Shaping a minibinder against a Clostridium single-stranded DNA-binding protein

The target is a single-stranded DNA-binding protein from Clostridium, or possibly one domain of it. The binder, a 93-residue miniprotein, meets a site made mostly of beta strands, using two helices and a loop.

Target sequence: MNNVSLIGRITRDLELKDFNDGKGFYTKFTLAINRIQRKDSQPEADFINVLVWNTLAETMCKYLGKGSQIGLTGRLCSSSYIDKDGNKKYSMEVVAEDFKFLDKKKEIV

Starting binder: GDESKAMLANFIHNFFREYGPKESPKETAEMFKDMLLEDYEDFFEFESEEEAIEAVKEIAELIKEGYFEFDADYIPDEEGFQAFLEELLKLLQ

Co-folded model of the target and the binder:
Amino acid sequence: MNNVSLIGRITRDLELKDFNDGKGFYTKFTLAINRIQRKDSQPEADFINVLVWNTLAETMCKYLGKGSQIGLTGRLCSSSYIDKDGNKKYSMEVVAEDFKFLDKKKEIV
Amino acid sequence: GDESKAMLANFIHNFFREYGPKESPKETAEMFKDMLLEDYEDFFEFESEEEAIEAVKEIAELIKEGYFEFDADYIPDEEGFQAFLEELLKLLQ
Repeated sequence: MNNVSLIGRITRDLELKDFNDGKGFYTKFTLAINRIQRKDSQPEADFINVLVWNTLAETMCKYLGKGSQIGLTGRLCSSSYIDKDGNKKYSMEVVAEDFKFLDKKKEIV
Repeated sequence: GDESKAMLANFIHNFFREYGPKESPKETAEMFKDMLLEDYEDFFEFESEEEAIEAVKEIAELIKEGYFEFDADYIPDEEGFQAFLEELLKLLQ
């Protein structure tokens, strides 16, 4: 089983990319996820790279932007390689499967 | 900013996961090339088409040579992925 559930804020405006004469769509962004703040520490966040495909990407780009708070579910994808110094390097990203808009301040008269 | 080698490798692998089961290896590679040439400045922050092509070629070769490990939770179509990488390298030459 590979599934993650995240609540966070989008850190930059989204840009929908289309290719192959509109046959494919995607967007990429970074989600900021606040860590549980201990009383004796400064606020910290985790930054998670998110990749979104096709119809979900179109929907997210239409409704979301920098500062949007969302709930996101997806699949965790990782890779690693050994660099020229012999150090193992890792990369992780989430491929989104669904989202919910969580921003309570959006309602305008 | 600049993407790391591992980030580009992840994107190539995820692209294959999304389109590889739906298309032939050659068609998947053609789609990737189209995407790369359309988007290299905005999402990958390459400064030129040549830079983007060379980076993808380098990473594709390293993947084929076994320098990258991808997550194990998915049952990979390794034969299909290798065929996709071969076709992509042909298209970018």

All structures and effects on binding described here come from a prediction model, with no experiment behind them. Each candidate adds a mutation to the baseline, the best design so far, and is compared with it.

Q: In the binder's first helix, R17 lies against the target's R75, pairing like charges. What does R17E do?

A: It is predicted to leave binding about the same. The glutamate forms a salt bridge with R75, but trading repulsion for attraction brings no evident benefit, so the baseline stays.

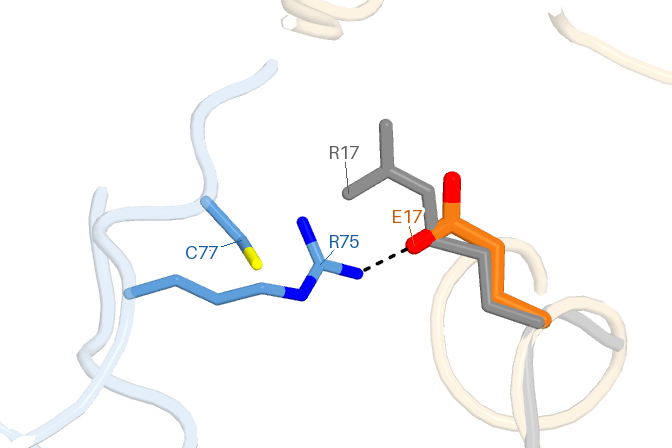
R17E near the target's R75 and C77, with the old side chain gray, the new one orange and target residues blue. Dashes in these pictures mark polar contacts in a single prediction; the text goes by what most predictions agree on, which may be fewer bonds.

Q: The binder's loop residue E69 has a backbone hydrogen bond with the target's S80 and a salt bridge with its K88. How does the shorter E69D fare?

A: The mutation is predicted to be harmless, without helping, and is set aside. The backbone bond survives while the salt bridge goes, suggesting that the charge pair is dispensable.

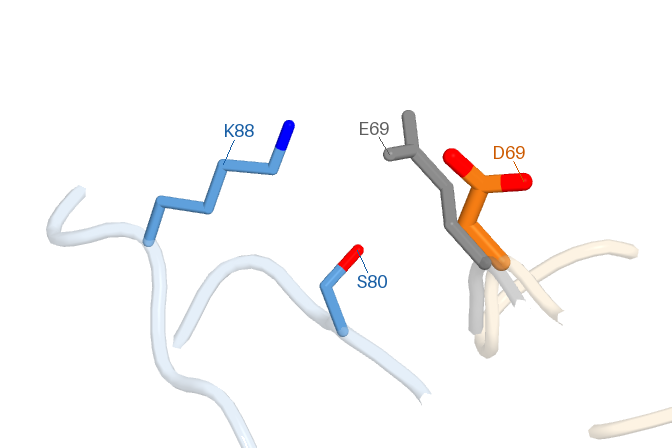
E69D beside the target's S80 and K88.

Q: What if R17N replaces the binder's arginine next to the target's R75 with a neutral amide?

A: Predicted binding hardly changes, and the binder keeps R17. The asparagine finds no lasting partner on the target, so this position probably contributes little.

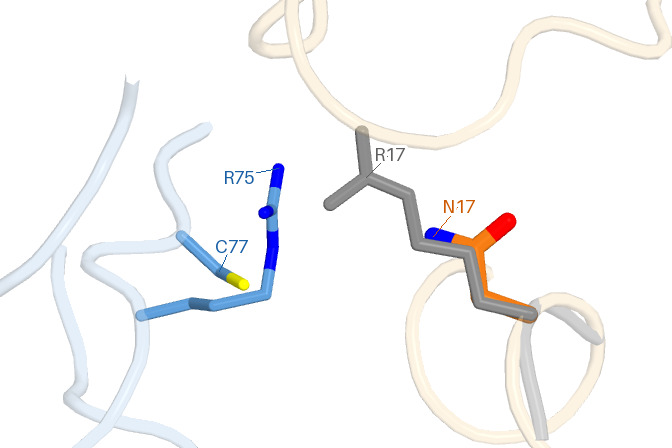
R17N with the target's R75 and C77.

Q: F15, in the binder's first helix, rests against the target's F19 and W53. What follows from F15D?

A: It is predicted to impair binding and is rejected. The model can no longer place the binder with confidence. A short, charged side chain is probably a poor substitute for a ring between these aromatic residues.

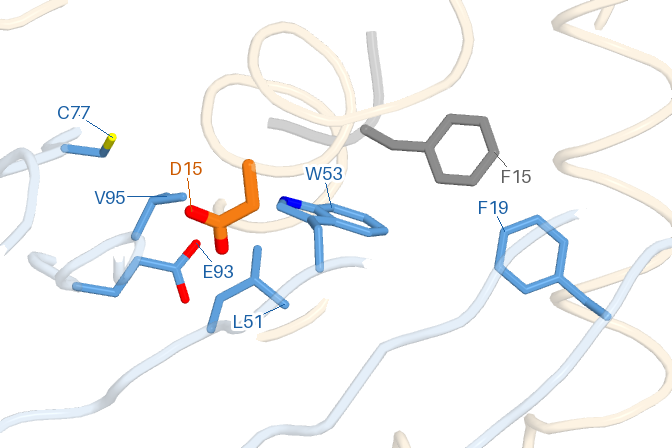
F15D overlaid on the baseline's pose, near the target's F19, L51 and W53.

Q: In the binder's second helix, F43 touches the target's K17, Y26 and K28. What is the effect of F43M?

A: By the model, this candidate is about as likely to bind as the baseline, which stays. Methionine gives up the ring's contacts, and its backbone hydrogen-bonds to K28. The ring appears replaceable.

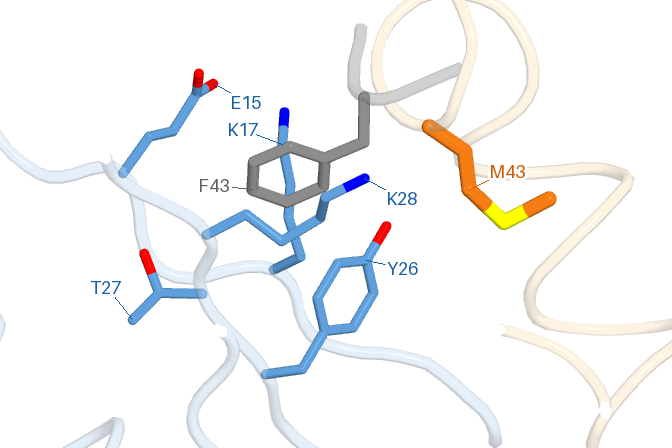
F43M among the target's K17, Y26 and K28.

Q: And what of F43R, at the same spot beside the target's K17, Y26 and K28?

A: This mutation is predicted to be harmful and is dropped. No reliable placement of the binder emerges. A plausible cause is the positive charge, brought close to two target lysines.

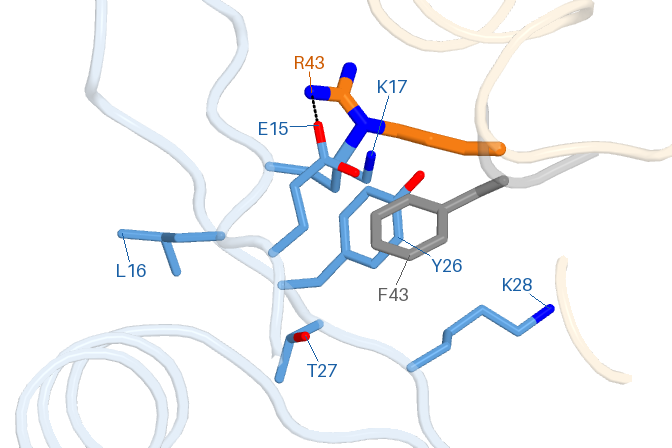
F43R shown with the target's K17, Y26 and K28.

Q: K5, early in the binder's first helix, leans on the target's Y81. Does reversing its charge with K5D matter?

A: It is predicted to make little difference and is not kept. The aspartate has no consistent target contact, and the binder's A6 and N14 lose interactions with the target's S79 and C77, respectively. These losses appear tolerable.

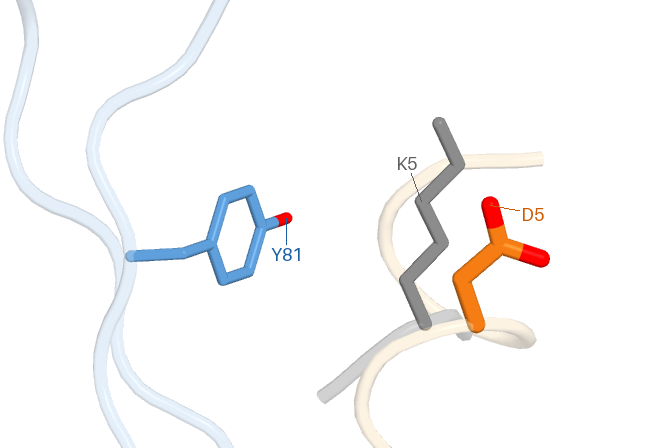
K5D next to the target's Y81.

Q: M7, in the binder's first helix, only grazes the target's S91. What does M7L bring?

A: Binding is predicted to stay much as it is, so M7 remains. Leucine is just as marginal a neighbor of S91, which may explain why exchanging these hydrophobic residues matters so little.

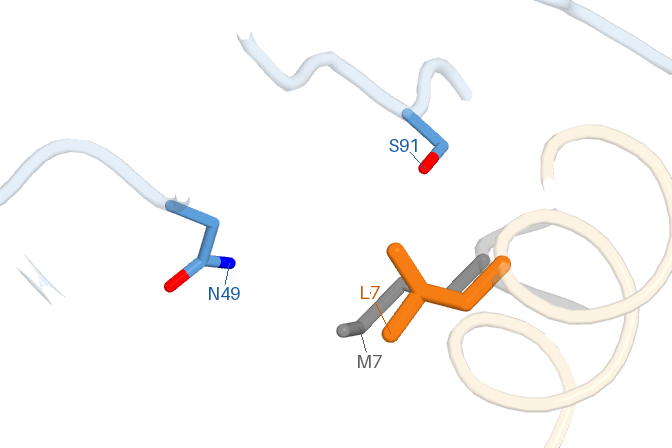
M7L near the target's N49 and S91.

Q: D39, in the binder's second helix, contacts the target's K17 and Y26 and hydrogen-bonds to that tyrosine. How does D39H compare?

A: It is predicted to improve binding and becomes the baseline. Histidine still touches K17 and Y26, but its hydrogen bond goes to the backbone of the target's D18. A ring that can both cover these side chains and bond to the strand may suit this spot better than a carboxylate.

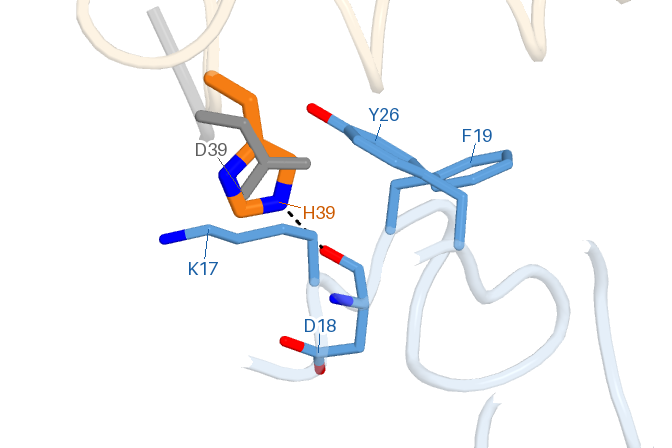
D39H with the target's K17, D18, F19 and Y26.

Q: With H39 in place, the binder's F43 touches only the target's K28. What does adding a hydroxyl through F43Y achieve?

A: The model predicts no real change in binding, and the mutation is left out. Tyrosine keeps the K28 contact and hydrogen-bonds to it as well, apparently to little advantage.

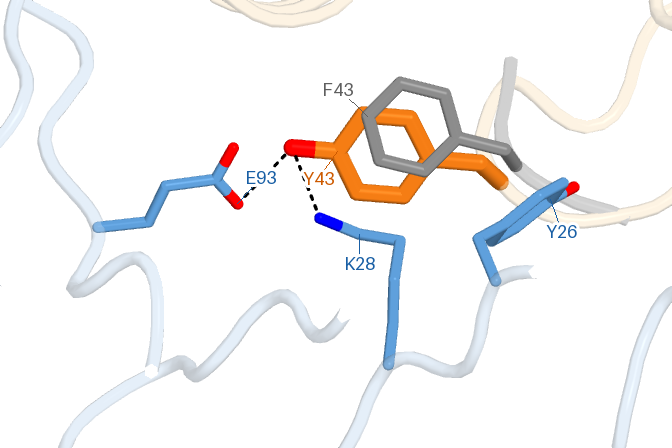
F43Y beside the target's Y26, K28 and E93.

Q: Consider F15M, which keeps the binder hydrophobic where F15 meets the target's F19 and W53. What happens?

A: The candidate is less likely to bind, by the model, so F15 stays. Methionine reaches both residues, and the contacts alone do not explain the loss. Taken with the aspartate result, it suggests that the flat, rigid ring matters as well as hydrophobicity.

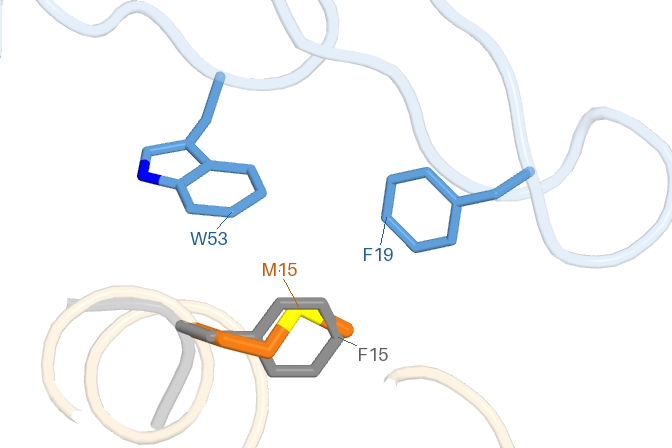
F15M against the target's F19 and W53.

Q: F43T puts a small, polar, branched residue where the binder's phenylalanine lies against the target's K28. How does it fare?

A: It is predicted to improve binding greatly, and the baseline now carries D39H/F43T. Threonine touches the target's Y26 and hydrogen-bonds to it. The binder's A6, M7 and F11 also gain contact with the target's Y90, S91 and Y26, respectively. A compact partner for Y26 may let the binder settle in a way that the larger residues tried here do not.

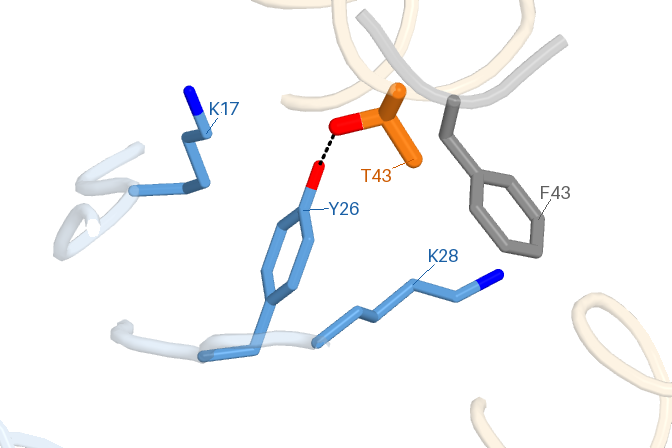
F43T with the target's K17, Y26 and K28.

Q: N10, in the binder's first helix, hydrogen-bonds to the backbone of the target's C77 and touches its S78 and S79. What does N10L do?

A: The swap is predicted to be neutral and is not adopted. Leucine loses the hydrogen bond but spreads across the target's C77, S78, S79, S91, M92 and E93. The broader contact may simply offset the lost bond.

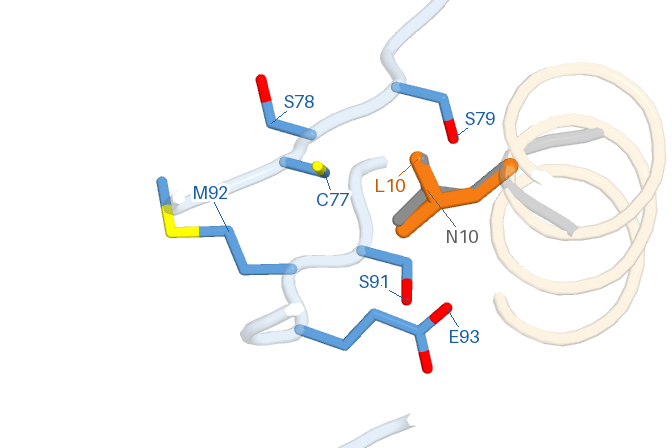
N10L over the target's C77 to S79 and S91 to E93.

Q: The binder's A6, near the start of the first helix, makes a backbone hydrogen bond to the target's S79 and touches its Y81, Y90 and S91. What is the effect of A6P?

A: It is predicted to be harmless but no improvement, so A6 remains. Proline preserves those interactions and adds the target's K89, while the binder's D2 and D71 lose hydrogen bonds elsewhere. Proline is often tolerated in a helix's first turn, which may apply here.

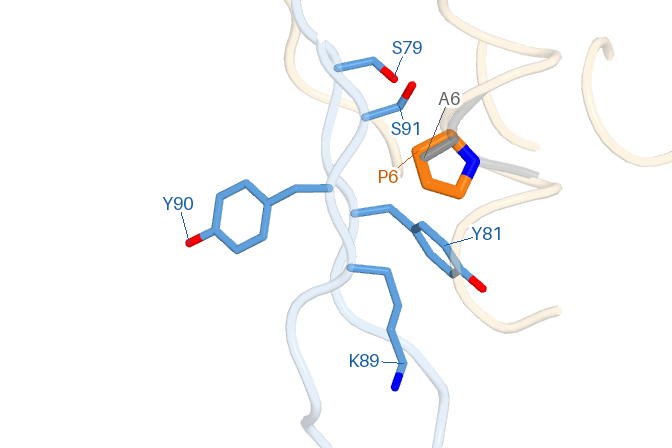
A6P among the target's S79, Y81, K89, Y90 and S91.

Q: In the loop leading into the binder's first helix, E3 just brushes the target's Y90. What comes of E3D?

A: The mutation is predicted to be helpful and joins D39H/F43T in the baseline. Aspartate hydrogen-bonds to the target's Y81, nestles against Y81 and K89, and pairs backbone to backbone with Y90. The binder's D2 trades its bond to Y81 for bonds to the target's S91 and M92. The shorter side chain seems to let this end of the binder lie along the strand.

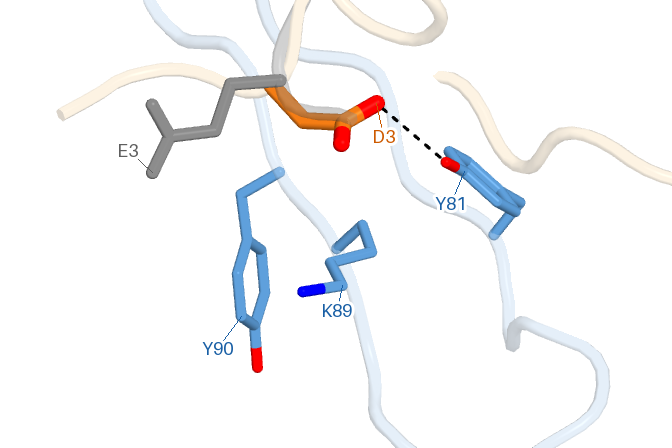
E3D with the target's Y81, K89 and Y90.

Q: The binder's R17 still sits near the like charge of the target's R75. What about the hydrophobic R17I?

A: Predicted binding is essentially unchanged, and the baseline stands. Isoleucine makes only glancing contact with R75. Acidic, polar and hydrophobic replacements all behave alike, suggesting that little depends on this side chain.

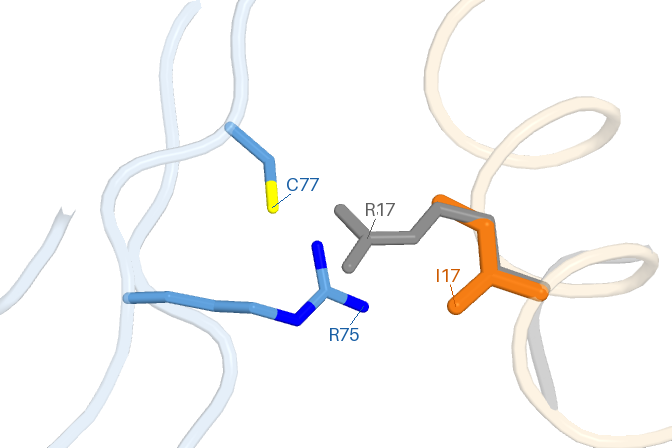
R17I near the target's R75 and C77.

Q: F11, in the binder's first helix, lies against the target's Y26, L51 and W53. How does F11V compare?

A: By the model, the binder becomes less likely to bind, and F11 is retained. Valine loses those contacts and merely skims the target's K28. It is probably too small to fill this hydrophobic patch, even though the binder's M35 now reaches W53.

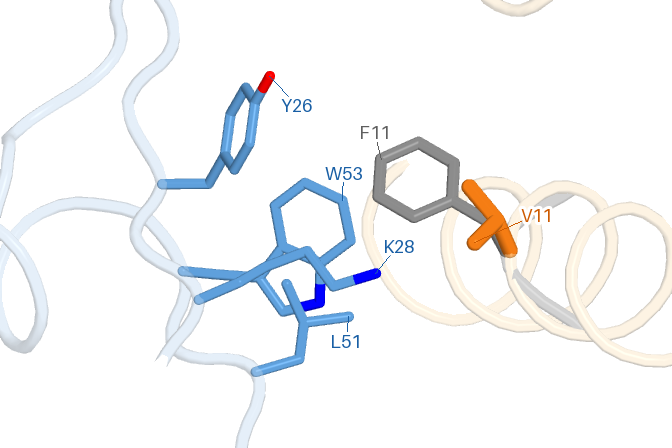
F11V with the target's Y26, K28, L51 and W53.

Q: What if K5I puts a branched hydrocarbon where the binder's lysine leans on the target's Y81?

A: It is predicted neither to improve nor to impair binding, and is not carried forward. Isoleucine keeps the Y81 contact. Since aspartate loses that contact at no evident cost, this position seems permissive.

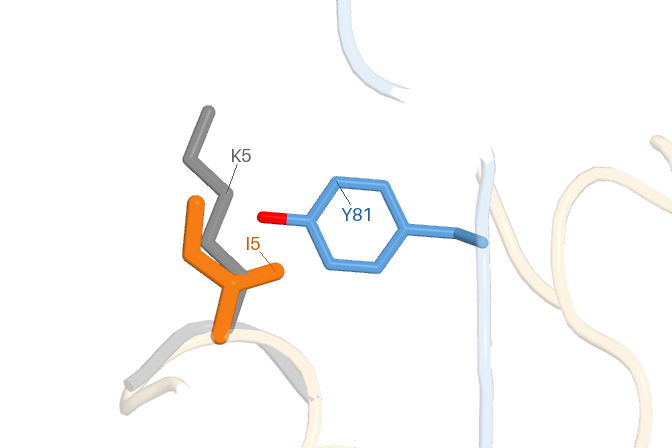
K5I beside the target's Y81.

The best design overall is E3D/D39H/F43T. It is far more likely to bind than the starting design, by the model, and its interface is predicted with confidence.

Final binder: GDDSKAMLANFIHNFFREYGPKESPKETAEMFKDMLLEHYEDTFEFESEEEAIEAVKEIAELIKEGYFEFDADYIPDEEGFQAFLEELLKLLQ

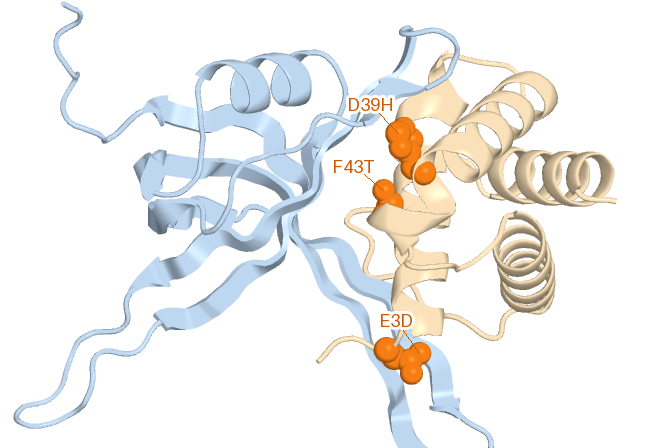
The final complex, with the target pale blue, the binder pale orange and the side chains that differ from the start as orange spheres.

For this target, the predictions favor phenylalanine at binder positions 11 and 15, covering the hydrophobic patch formed by the target's F19, Y26, L51 and W53. In the second helix they favor histidine at 39, bonded to the target's D18 backbone, and above all a small hydroxyl-bearing threonine at 43, bonded to its Y26. At binder position 3 they prefer a short aspartate that engages the target's Y81 and Y90. The binder's loop also pairs through its backbone with the target's S78 and S80, though the value of that pairing is untested.

Binder positions 5, 6, 7, 10, 17 and 69 accept the replacements tried, and an extra salt bridge or broader contact does not by itself improve predicted binding. The predictions argue against shrinking F11, replacing the ring of F15 with a charged or flexible side chain, and placing arginine at 43 beside the target's lysines.